Side-chain changes in a nanobody designed against a DUF4160 domain-containing protein

The target, a DUF4160 domain-containing protein from Pseudomonadota, had the sequence: MLPFRLTVLRVVGLRFHFYSDEGTEPAHIHVDAGDAECKFWLSPVALARNRGMSAVDIRKIERLVYEYQVFLLEKYDDFQRQ

The starting nanobody, numbered sequentially rather than by an antibody scheme, was: DVQLVESGGGVVQPGGSLRLSCVASGYTVSKRSNGWYRQAPGKEREKVAHILRNGRILYADSAKGRFTISRDESKNTVYLQMNSLRPEDTAAYYCRAIDPEEIVVYWGQGTLVTVSS

Modelled complex:
């Protein structure tokens, strides 16, 4: 079965989501904007991977990840329990 | 409705300790993410500590090793034990609760902590 994407937050044209089969990595979040995507660790917040986001966009996304950190971690932990 | 009432603030000398309490009503403390934020004069409000529903704990770097967050379901209360207090810990401390299913944030009224000789 193909992995599922679970969107947990949409802000200013950014989509924050998880994949259903991410394994045992530390808590993280994927972020899409059009064709671009990146991945951030959540504890502590740090860029993990960038595929097509500009440096300006990465700084903006990092601020948003910090702002929503507790919410994103709650969703990550709930998702992993399933 | 949800209410959060902080207490335990006060004036203390450097190196001292205080325990802040946040009594919750309208929900059970283990059913939401709870935490403490603080705001010093002229500064933005900053996260101090948070305890998630499943028990995961987050500390700000400034709090690690000195502060401990905990909760007590029998009293429906969230605590922040603050040890080795420094003048830079002087701030209004706010209790916060987050319902991630509704993306709703609740704040208490704040309790003032002053660390000075």
């Amino acid at each position: 079965m193909l992995p599922f994407r679970l969107t947990v937050l949409r802000v200013v044209g950014l989509r924050f989501h998880f994949y259903s089969d991410e394994g045992t990595e530390p808590a993280h979040i994927h972020v899409d904007a059009g064709d671009a995507e990146c991945k951030f660790w959540l504890s502590p917040v740090a860029l993990a991977r960038n595929r097509g986001m500009s440096a300006v966009d990465i700084r903006k996304i990092e601020r948003l990840v910090y702002e929503y950190q507790v919410f994103l971690l709650e969703k990550y932990d709930d998702f992993q329990r399933q | 409705d949800v209410q959060l009432v902080e207490s335990g603030g006060g004036v203390v000398q450097p190196g001292g300790s205080l325990r802040l309490s946040c009594v919750a009503s309208g929900y059970t403390v283990s059913k939401r993410s709870n935490g403490w934020y603080r705001q010093a004069p002229g500064k933005e409000r900053e996260k101090v500590a948070h305890i998630l529903r499943n028990g995961r704990i987050l500390y700000a770097d400034s709090a690690k090793g000195r502060f401990t967050i905990s909760r007590d379901e029998s009293k429906n209360t969230v605590y922040l034990q603050m040890n080795s207090l420094r003048p830079e810990d002087t701030a209004a401390y706010y209790c916060r609760a987050i319902d991630p299913e509704e993306i709703v944030v609740y704040w208490g009224q704040g309790t003032l902590v002053t660390v000075s000789s």

The site lay mainly on the target's helical stretch from Y66 to D78, where hydrophobic V70, F71 and L73 adjoin acidic E74, D77 and D78. The binder's CDR2 lay against V70, L73 and the acids, while CDR3 met V70, F71, E74 and K75. All structures and binding effects were computed, not measured. Each mutant was compared with the parent sequence, meaning the best design up to that point.

The I98L form was predicted to perform better against the target than the starting sequence. In CDR3, isoleucine had packed on the target's V70 alone, whereas leucine reached both V70 and F71. Moving the branch one carbon outward probably suited this hydrophobic patch, and the change was kept.

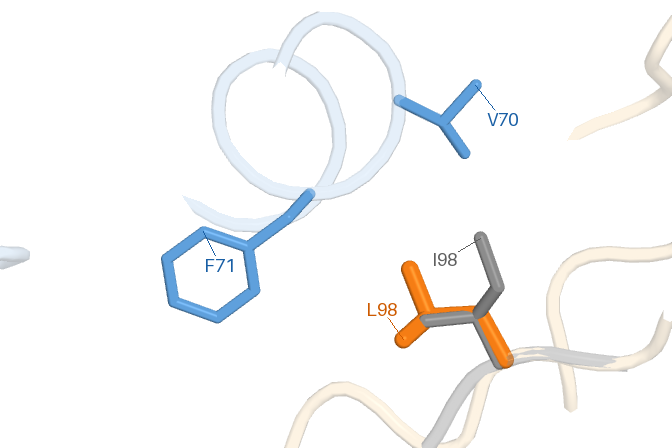
I98L beside target V70 and F71, with the old side chain gray, the new one orange and target residues blue. Only one of the repeated predictions is pictured each time, with dashes for its possible hydrogen bonds; only those that persist from model to model count as bonds in the text.

The mutant combining S33A in CDR1 with N54S and L58Y in CDR2 was predicted to gain affinity. Alanine still packed on the target's E74, and serine preserved the hydrogen bond to D77. Tyrosine touched only Q69, where leucine had also reached L73. These contacts did not explain the gain, and all three changes were carried forward together.

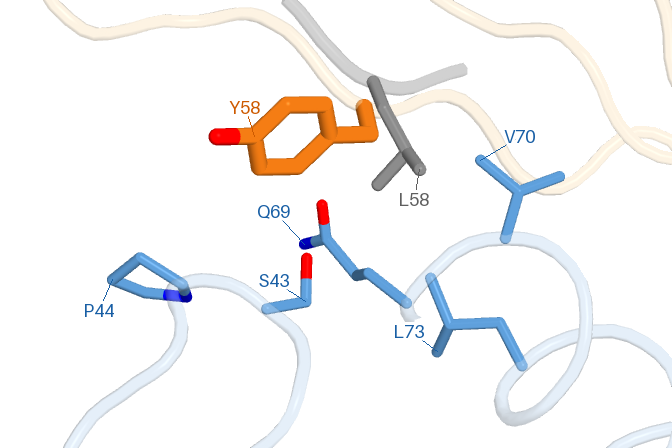
L58Y with target S43, Q69, V70 and L73.

R32T in CDR1 and R96W in CDR3 left the modelled hold on the target about as it was. Threonine, like arginine, only grazed the target's E74, while tryptophan turned a marginal contact with V70 into packing. The binder's Y58 shifted from Q69 to S43 and L73, and its S54 stopped packing on D77. Gains and losses may have cancelled, and the parent sequence was retained.

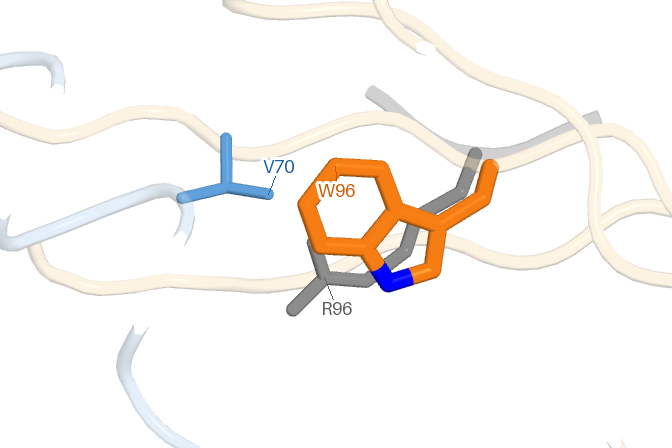
R96W beside target V70.

Once R53K and Y58G were in CDR2, predicted affinity was essentially unchanged. Lysine kept the packing and backbone hydrogen bond with the target's E74 but lost arginine's salt bridges to E74 and D78. Glycine gave up Q69, and the binder's framework K47 lost a hydrogen bond to the backbone of Y66. Those interactions therefore appeared dispensable here, although neither change was adopted.

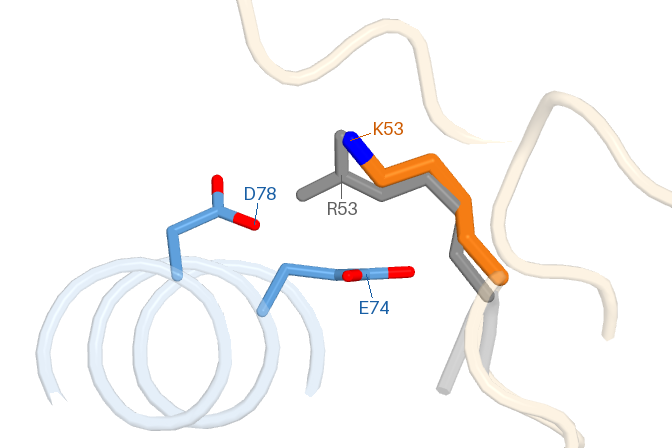
R53K with target E74 and D78.

Introducing R56L in CDR2 and P100R in CDR3 lowered predicted affinity. R56 had packed on the target's L73 and paired with D77, and leucine did neither. R100 formed a salt bridge with D78 but lost proline's packing on E74. The new charge pair evidently did not repay the losses, and the mutant was set aside.

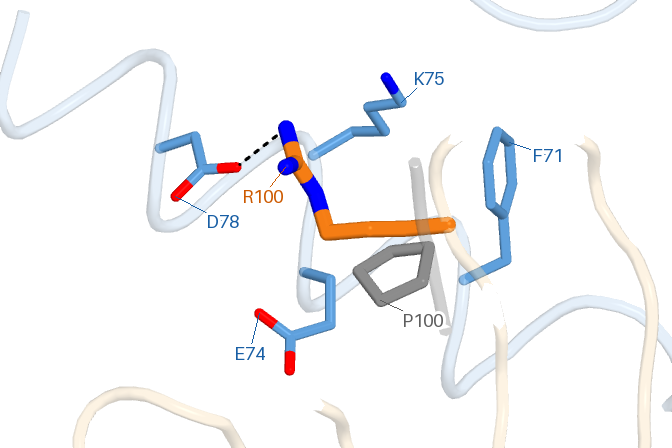
P100R with target F71, E74, K75 and D78.

The form carrying L52H in CDR2 and P100N was predicted to perform far worse than the parent sequence. No reliable bound arrangement emerged. L52 had packed on the target's L73 and E74, and P100 on E74, so putting polar side chains at both positions may have removed essential nonpolar contact.

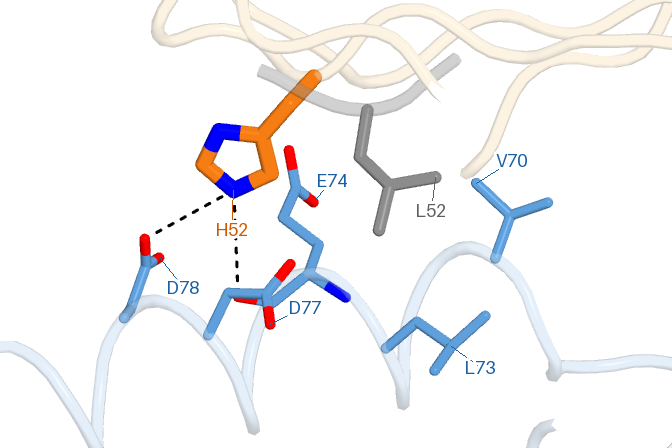
L52H with target V70, L73, E74 and D77.

The mutant with P100R alone was also expected to lose affinity. Arginine again gave up packing on the target's E74, and this time merely brushed K75. A new backbone hydrogen bond between the binder's A33 and E74 did not compensate. A long, charged side chain thus seemed a poor substitute for compact proline, despite the acids nearby.

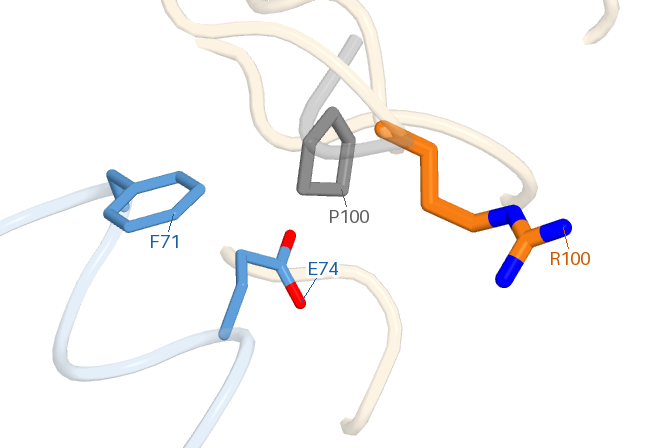
P100R with target F71 and E74.

A33P and R96K together left the computed hold looser. Proline added the target's V70 to alanine's contact with E74, while lysine lost arginine's faint contact with V70. Elsewhere, the binder's P100 came off E74, which may have mattered more than the added packing. The parent sequence again stood.

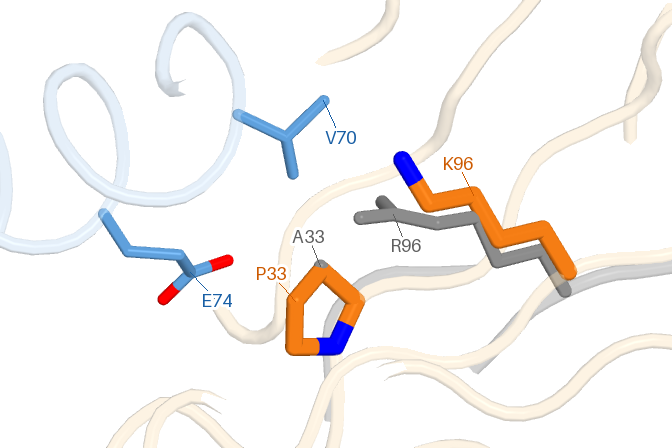
A33P and R96K with target V70 and E74.

With H50P in CDR2 and I103N in CDR3, affinity was predicted to be higher. The new residues packed on the target's V70 and F71, respectively, as the old ones had. The binder's Y58 moved from Q69 onto S43 and L73, and S54 lost its hold on D77. That tyrosine shift had also occurred in mutants that did not improve, so the cause remained unclear. Both changes entered the parent sequence.

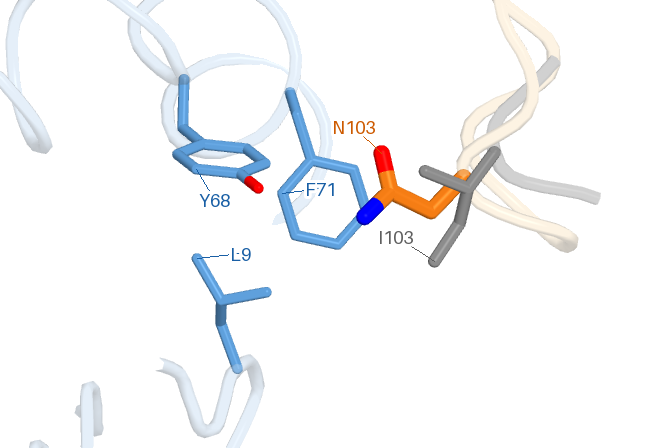
I103N with target L9, Y68 and F71.

Introducing R32Y and P100V raised predicted affinity, and both were kept. Position 32 made no stable contact before or after. Valine retained proline's packing on the target's E74, though the backbone hydrogen bond to K75 disappeared. A small nonpolar side chain plausibly suited the aliphatic stem of that glutamate, but valine's contribution was not isolated.

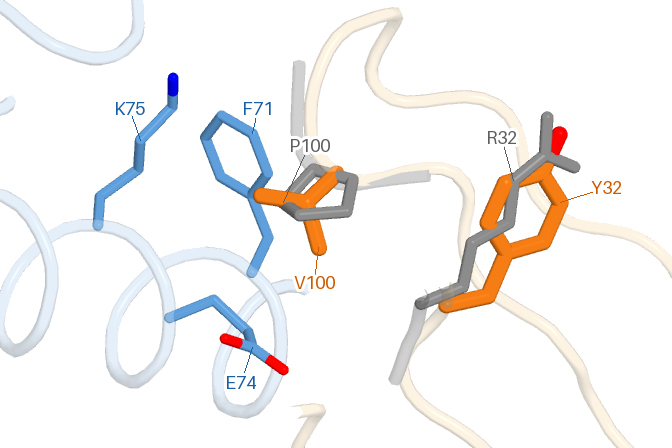
P100V and R32Y with target F71, E74 and K75.

The L52F and R53L form was predicted to fare far worse against the target than the parent sequence, and it yielded no dependable pose. Phenylalanine may have been too bulky for leucine's place against the target's L73 and E74. Leucine at 53, meanwhile, could not reproduce arginine's salt bridges to E74 and D78.

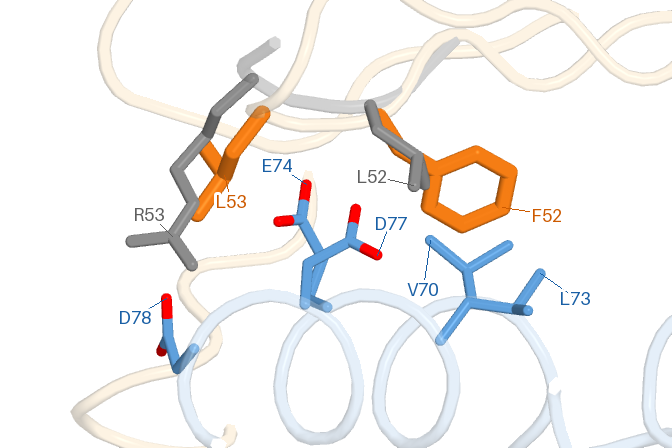
L52F and R53L laid onto the parent's pose, with target L73, E74, D77 and D78.

The mutant bearing L52Y, R53G, Y58L and N103R was predicted to lose much of its affinity, and it could not be placed with confidence. The replaced residues had covered the target's L73, E74, D78, S43 and F71. No single change could be blamed, although an aromatic ring had again displaced L52 and position 53 had again lost its charge.

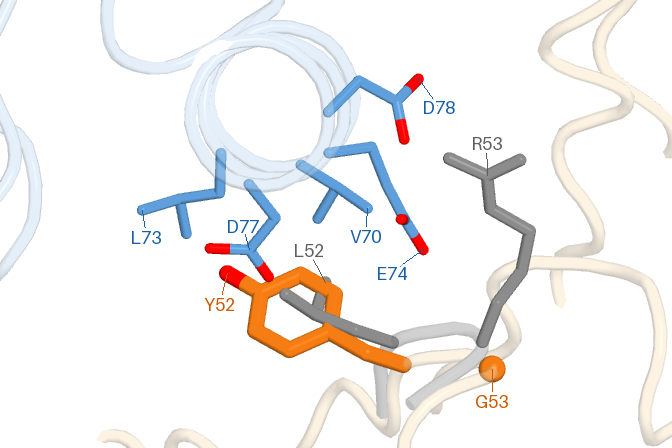
L52Y and R53G superimposed on the parent's pose, with target L73, E74, D77 and D78.

L52V and R56L left the predicted hold far looser. The shorter valine kept the target's E74 but no longer reached L73, and the binder's K47 stopped packing on Y66. R56 had no persistent contact by this stage, and its replacement only skimmed D77. Lost packing on L73 was therefore the likelier cause, and the mutant was discarded.

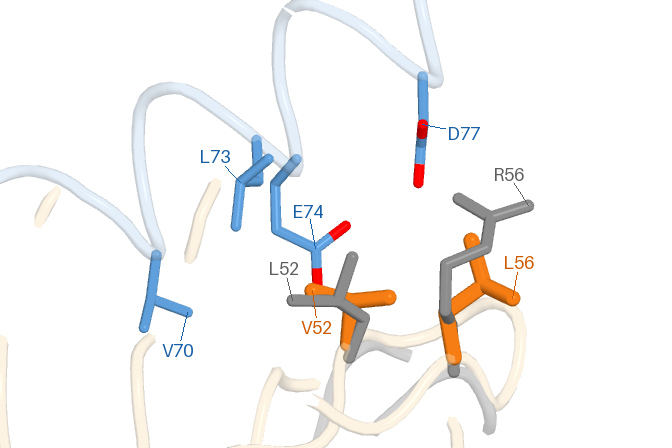
L52V and R56L with target V70, L73, E74 and D77.

Once N34H in CDR1 and D99E, E101Q and V104I in CDR3 were in the sequence, computed affinity was higher. None of the original residues touched the target consistently, and among the new ones only Q101 came close, grazing K75. Removing a negative charge near an acidic surface may have helped, but the contacts offered no clear explanation. All four changes were carried forward.

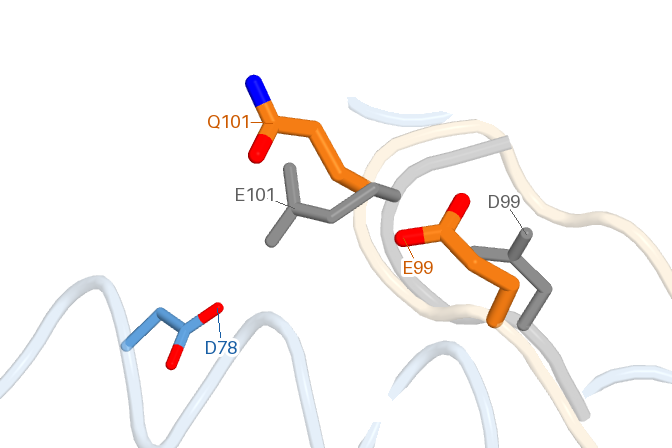
E101Q and D99E with target D78.

Introducing S54T and V100T lowered predicted affinity. Threonine at 54 stayed in marginal contact with the target's D77, as serine had. At 100, threonine kept E74 but exchanged valine's packing on K75 for a backbone hydrogen bond. The two side chains are similar in shape, so losing a methyl group to a hydroxyl may have been the cost. The parent sequence was kept.

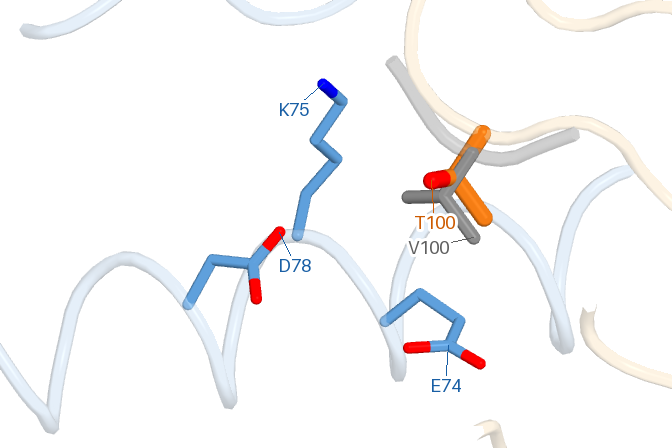
V100T with target E74, K75 and D78.

The L52K and R53H form was predicted to perform far worse than the parent sequence, with no trustworthy model of the complex. Lysine introduced a charge where leucine had packed on the target's L73 and E74. Histidine, shorter than arginine and mostly neutral, was probably less suited to the acidic E74 and D78.

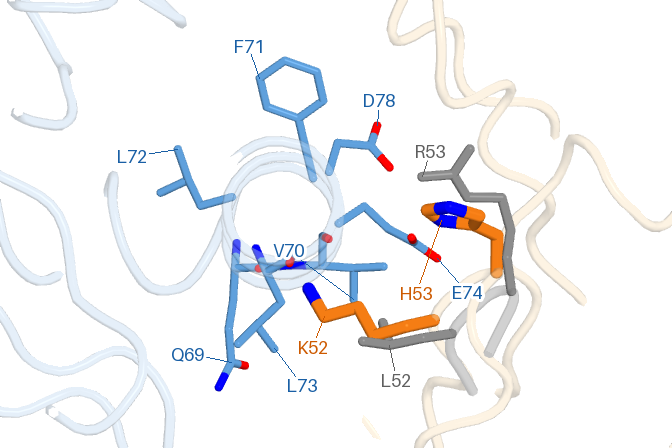
L52K and R53H placed on the parent's pose, with target V70, L73, E74 and D78.

The best design was thus the mutant that added N34H, D99E, E101Q and V104I to the earlier retained changes. It was predicted to bind far better than the starting nanobody, through a confidently modelled interface. Its sequence was: DVQLVESGGGVVQPGGSLRLSCVASGYTVSKYAHGWYRQAPGKEREKVAPILRSGRIYYADSAKGRFTISRDESKNTVYLQMNSLRPEDTAAYYCRALEVQENIVYWGQGTLVTVSS

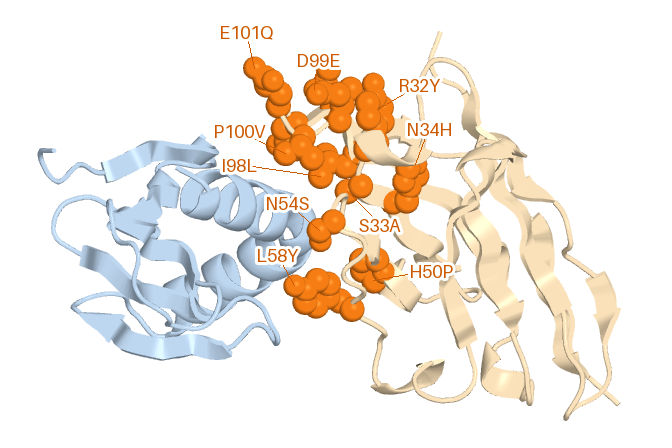
The final complex, with the target pale blue, the binder pale orange and side chains that differ from the start as orange spheres.

Overall, the predictions favored a binder that packed closely along the target's V70, F71, L73 and E74. Leucine at binder position 98 covered V70 and F71, its advantage shown by a single change, with P50 and N103 alongside. Leucine was favored at 52, against L73 and E74: every mutant with a smaller, aromatic, polar or charged replacement fared far worse, although each carried other changes. Position 53 appeared to prefer a long basic side chain, with arginine pairing with E74 and D78 and lysine tolerated. Position 100 favored a compact nonpolar residue such as valine against E74 and K75, and disfavored arginine and probably polar residues. A33 added packing on E74, while at the margins Y58 lay on S43 and L73, framework K47 met Y66 and Q69, and framework E44 paired with R63. Contacts with D77 proved dispensable, and the models gave no support for trading close nonpolar packing for an extra salt bridge or hydrogen bond.